# Fitting a helical minibinder to a DUF302 protein

A surface crowded with lysines poses a mixed chemical problem. Each lysine ends in a positive charge but carries it on a long hydrocarbon stem, so a binder must deal with charged and nonpolar atoms side by side. The site studied here, on a DUF302 domain-containing protein from Campylobacterota, was such a surface, with leucine, valine and methionine among its basic residues. All structures and binding effects described here came from computation, and none was measured.

Target sequence: MKSFMKTVALLTLPFLLNAGSLIVKNSNHSVDETIAKIETIVKSKAKEGMGVFTVIDHQKGAQKAGLQMQAEKVILFGNPKLGTKMMQRDPKTGLDLPLKVLVYQDKEGKTKMVYHDPIEWSKDFDLEGCKLVKKMADVLDMITTKAGE

Starting 71-residue minibinder: ETLSEMLEKLLFAEMELDLLEEELEQISQAGGDDEARARIAAQIEELRAYIEAFRAVVRRKKAEDEARRGQ

The binder met the target through its first helix, which held every mutated position unless noted otherwise. Each round altered the working design, the best sequence up to that point, and was judged against it.

## Round 1: L11F and D18V

Binder Leu11 lay against target Asp138 and Val139, while binder Asp18 touched Lys131 and formed a salt bridge with Lys135. In the computational screen, L11F with D18V was predicted to weaken binding greatly.

Phe11 kept the same neighbors, but Val18 could not pair with the lysine's charge, and binder Phe12 lost contact with target Val139. Either the added bulk or the missing charge may have been responsible. The starting sequence was retained.

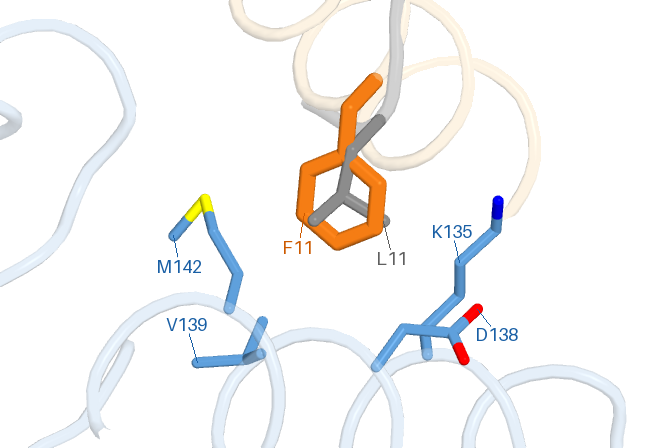
L11F beside target Lys135, Asp138, Val139 and Met142, with the old side chain gray, the new one orange and target residues blue. Only one of the repeated predictions is pictured each time, with dashes for its possible hydrogen bonds; the text follows the consensus of the predictions, so the two can differ.

## Round 2: M15I and E25R

Binder Met15 reached target Leu82, Lys135 and Val139, whereas binder Glu25 only grazed Arg89. Compared with the working design, the computed outcome of M15I with E25R was positive for binding.

Ile15 touched only target Lys135, and Arg25 brought a like charge near Arg89, neither an obvious benefit. However, binder Glu14 now met target Lys135 and binder Asp18 met Leu132, suggesting that the helix had settled more favorably. Both mutations were carried forward.

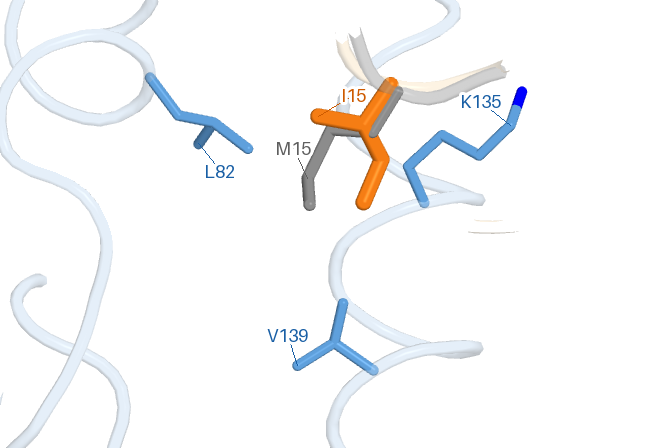
M15I with target Leu82, Lys135 and Val139.

## Round 3: E21Q and E23Y

Binder Glu21 and Glu23 formed salt bridges with target Lys131 and Lys85, respectively. Predicted binding of the E21Q and E23Y variant was severely impaired.

Gln21 scarcely reached its lysine, Tyr23 rested on Lys85 without a charge pair, and binder Gln26 left target Gln88. Removing acids from beside this basic surface probably caused the loss, and the pair was discarded.

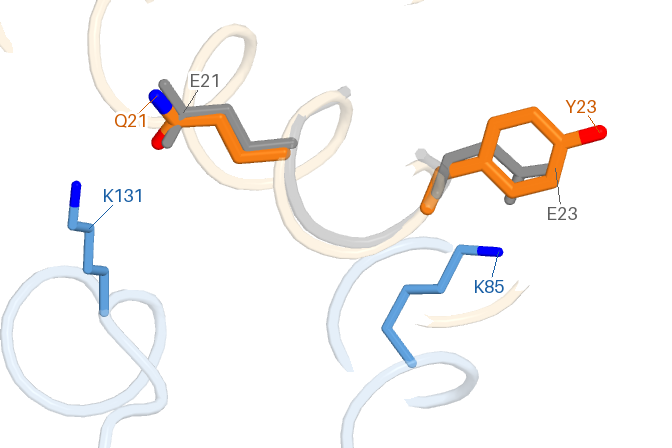
E23Y and E21Q with target Lys85 and Lys131.

## Round 4: L11A and E14D

Binder Leu11 covered target Asp138 and Val139, and binder Glu14 leaned on Lys135. Under L11A and E14D, modelled affinity fell sharply.

The variant could not be placed reliably on the target and was dropped. Both side chains had become shorter, so lost packing was a plausible cause, although no contacts were available to confirm it.

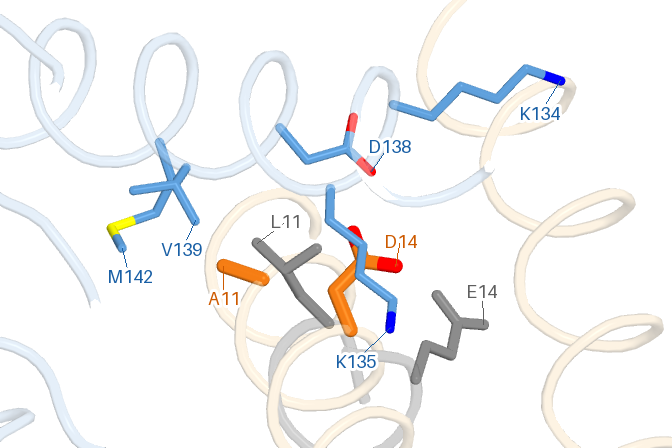
L11A and E14D with target Lys134, Lys135, Asp138, Val139 and Met142.

## Round 5: E21D and R25W

E21D shortened the binder acid paired with target Lys131, and R25W replaced the arginine near target Arg89. Relative to the working design, expected affinity was neither appreciably raised nor lowered.

Asp21 preserved the salt bridge, suggesting that charge mattered more than length there. Trp25 lay against Arg89, and binder Gln26 traded target Gln88 for a hydrogen bond to the Lys85 backbone. Gains and losses apparently balanced, and neither mutation was kept.

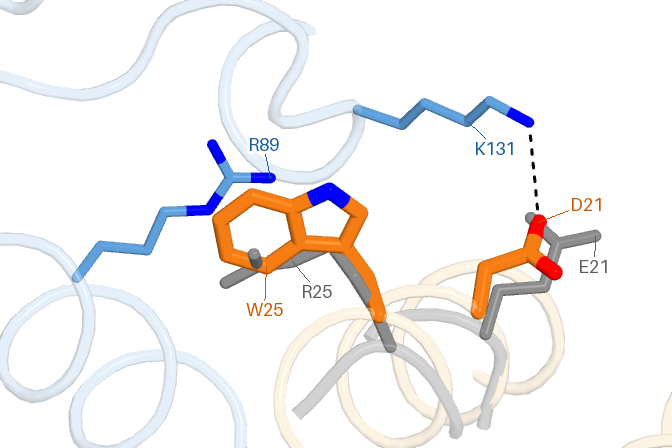
E21D and R25W with target Arg89 and Lys131.

## Round 6: I15M and E22D

Binder Ile15 touched target Lys135, while binder Glu22 ran along Lys85 and paired with Arg89. I15M with E22D was predicted to weaken binding substantially.

The restored methionine regained target Val139, but Asp22 switched its salt bridge to Lys85. Binder Leu19, Glu23 and Gln26 also lost packing. The shorter acid may have been unable to reach Arg89, loosening that end of the helix. The working design stood.

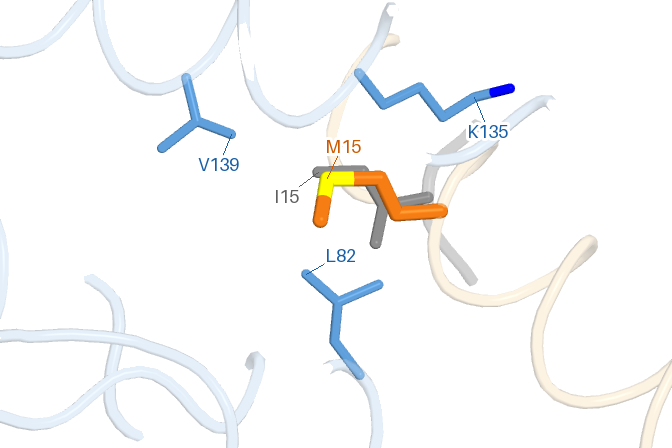
I15M with target Leu82, Lys135 and Val139.

## Round 7: F12Y and E22Q

Binder Phe12 sat among target Lys45, Glu48, Met50 and Met142, and binder Glu22 bridged to Arg89. The computed effect of F12Y with E22Q on binding was strongly negative.

No dependable bound arrangement emerged, and the variant was set aside. A hydroxyl can be costly to bury near methionines, and an amide cannot form a salt bridge, so either mutation could have contributed.

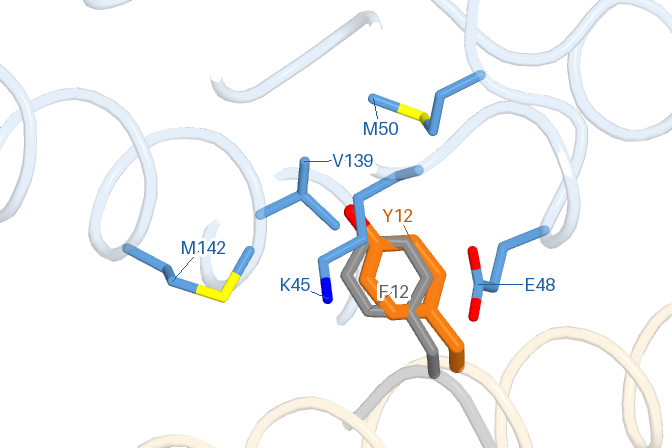
F12Y with target Lys45, Glu48, Met50, Val139 and Met142.

## Round 8: E21Y and E22D

The adjacent binder acids Glu21 and Glu22 paired with target Lys131 and Arg89. With E21Y and E22D, modelled binding was badly impaired.

Tyr21 found no lasting partner, and Asp22 again turned to target Lys85. As in round 6, binder Leu19 lost target Leu132 and binder Glu23 lost its packing against Lys85. The repetition implicated E22D without isolating it. Both mutations were rejected.

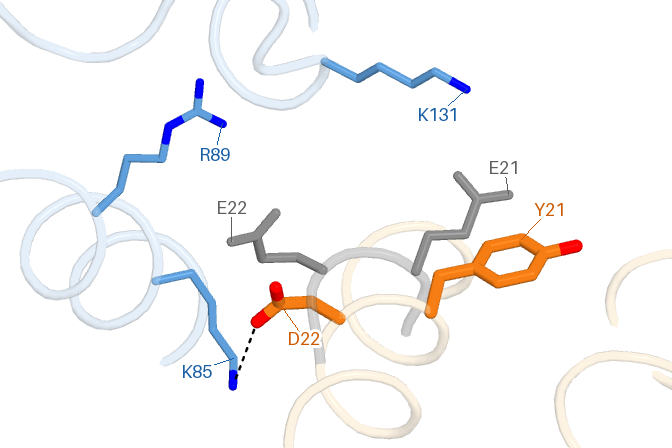
E22D and E21Y with target Lys85, Arg89 and Lys131.

## Round 9: E8L and L19N

Binder Glu8 bridged target Lys45 and Lys146 and touched Met142, while binder Leu19 nestled against Lys81, Leu82 and Leu132. Under E8L and L19N, predicted affinity dropped steeply.

The binder's position became uncertain, and the pair was not retained. A polar amide would be expected to suit the target's leucines poorly, though the loss of the acid could not be separated from that effect.

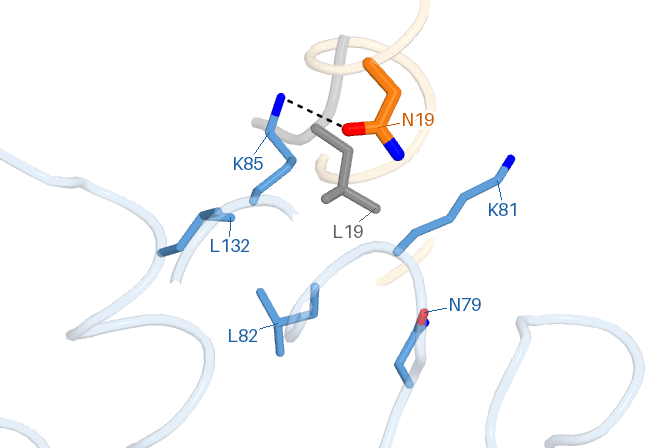
L19N with target Asn79, Lys81, Leu82, Lys85 and Leu132.

## Round 10: E14K and D18E

E14K and D18E both altered binder neighbors of target Lys135, which Glu14 touched and Asp18 held in a salt bridge. Computed affinity was lower than that of the working design.

Both new side chains contacted Lys135, but Glu18 made no salt bridge, and binder Glu21 lost its own with target Lys131. The longer acid may have fitted poorly, or the added positive charge may have disturbed the pairing. Neither was adopted.

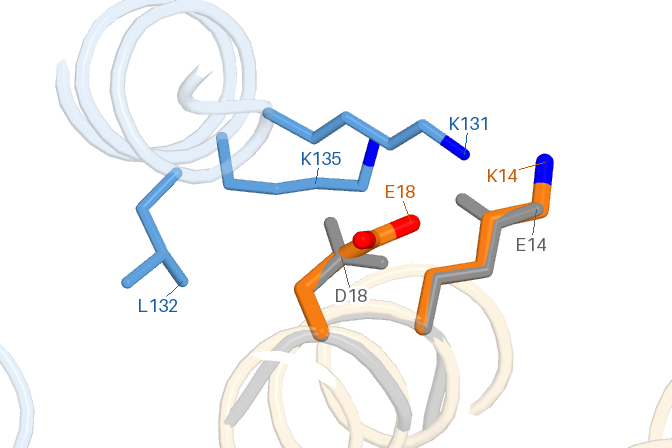
D18E and E14K with target Lys131, Leu132 and Lys135.

## Round 11: E8V and E23D

Binder Glu8 paired with target Lys45 and Lys146, and binder Glu23 with Lys85. In the screen, E8V with E23D was predicted to leave binding about the same.

Val8 retained only target Met142, while Asp23 kept its salt bridge. New hydrogen bonds from binder Ser4 and Gln26 to target Lys146 and Lys85, respectively, may have compensated. The working design was unchanged, but this tolerance at position 8 made L19N the likelier problem in round 9.

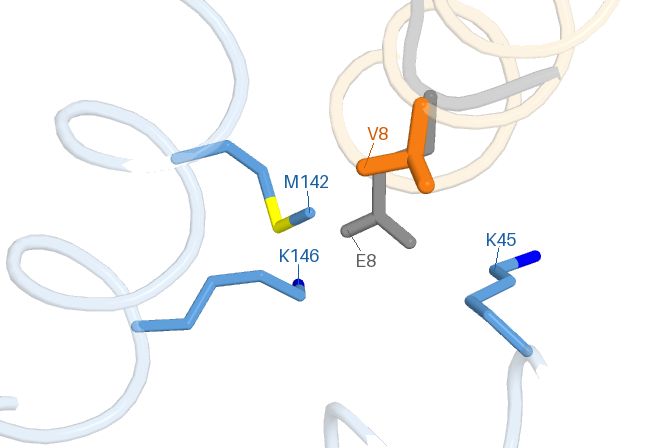
E8V with target Lys45, Met142 and Lys146.

## Round 12: E16H and R25K

Binder Glu16 just brushed target Lys81, and binder Arg25 stood near Arg89. Against the working design, the computed outcome of E16H with R25K was negative for binding.

His16 made no persistent contact, and Lys25 left a like charge beside Arg89. The contacts did not explain the decline, although losing an acid may have reduced attraction to the basic site. The pair was dropped.

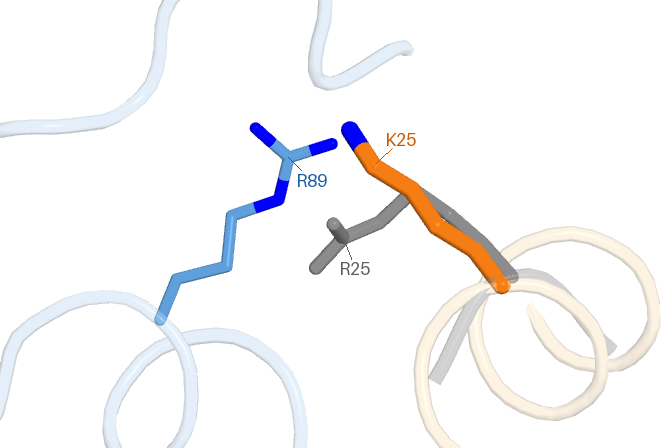
R25K with target Arg89.

## Round 13: F12Y and D18Q

Binder Phe12 occupied the patch around target Met50 and Met142, while binder Asp18 touched Lys131 and Leu132 and paired with Lys135. Predicted binding of the F12Y and D18Q variant was heavily impaired.

Tyr12 kept the ring's neighbors. Salt bridges from binder positions 18 and 21 disappeared, although binder Glu14 gained one with target Lys135. The hydroxyl, the longer side chain at 18, or both may have been unfavorable, and neither was kept.

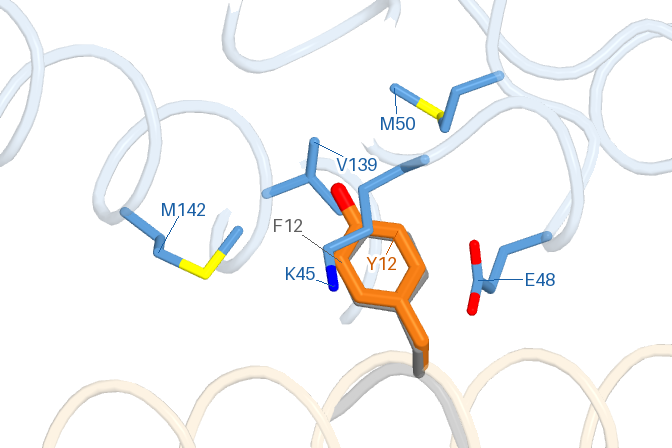
F12Y among target Lys45, Glu48, Met50, Val139 and Met142.

## Round 14: L7Q and Q26Y

Binder Leu7 had no consistent target partner, and binder Gln26 rested on target Gln88. Under L7Q and Q26Y, expected affinity rose.

Gln7 remained out of steady contact, Tyr26 lay against Gln88, and binder Arg25 now packed against target Arg89. The broad aromatic ring may have seated this end of the helix better, though an indirect contribution from L7Q could not be excluded. Both mutations entered the working design.

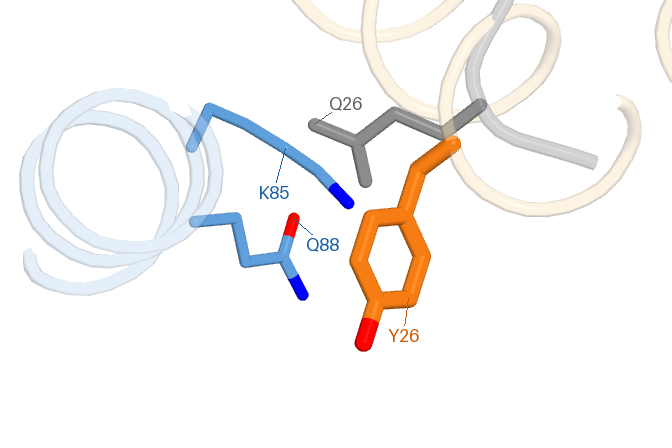
Q26Y with target Lys85 and Gln88.

## Round 15: D18N and L47M

D18N neutralized the binder acid paired with target Lys135, and L47M changed a residue in the binder's second helix that lacked stable target contact. Modelled affinity was essentially neither raised nor lowered.

Asn18 stayed against target Lys131 and Leu132, binder Glu14 took over the Lys135 salt bridge, and binder Phe12 regained target Val139. The charge at 18 thus seemed dispensable when its shape was preserved and another acid stood in. The mutations were not carried forward.

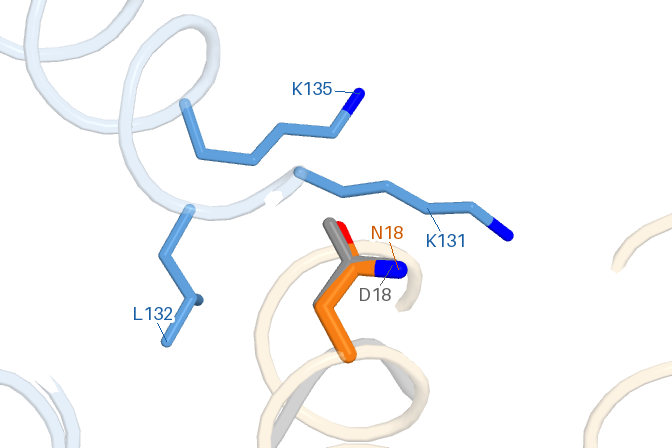
D18N with target Lys131, Leu132 and Lys135.

## Round 16: E22R and R25F

Binder Glu22 touched target Lys85 and Leu132 and paired with Arg89, which binder Arg25 also contacted. E22R with R25F was predicted to weaken binding greatly.

No trustworthy complex was obtained, and the variant was discarded. Reversing the charge at 22 probably replaced attraction with repulsion, while the effect of Phe25 remained unresolved.

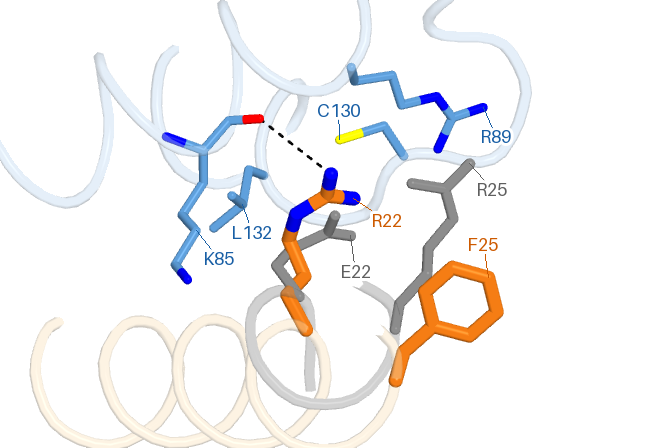
E22R and R25F with target Lys85, Arg89, Cys130 and Leu132.

## The final design: L7Q, M15I, E25R and Q26Y

The best design came from round 14. It had a confidently modelled interface and was predicted to bind better than the starting sequence.

Final sequence: ETLSEMQEKLLFAEIELDLLEEELRYISQAGGDDEARARIAAQIEELRAYIEAFRAVVRRKKAEDEARRGQ

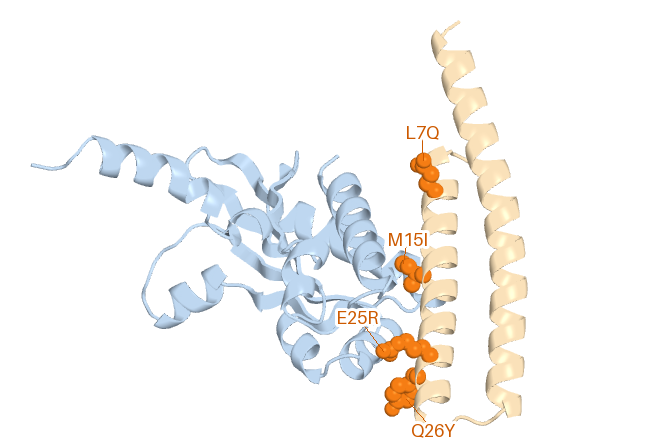
The final complex, with the target pale blue, the binder pale orange and side chains that differ from the start as orange spheres.

## What the target wanted from a binder

Because mutations came in pairs, preferences at single positions remained inferences. The predictions favored a helix with nonpolar anchors: binder Leu11 against target Val139, Phe12 against Met50 and Met142, and Leu19 against Leu82 and Leu132. Around these they favored acids, particularly glutamate at 22 to reach target Arg89, and either glutamate or aspartate at 21 and 23 for target Lys131 and Lys85.

Binder position 18 suited a short aspartate or asparagine, and position 8 tolerated valine. Ile15 with Arg25, and Tyr26 with Gln7, accompanied the predicted gains. The predictions argued against resizing Leu11, adding polarity at 12 or 19, lengthening the side chain at 18, removing the acids at 21 and 23, and shortening, neutralizing or reversing the charge of Glu22.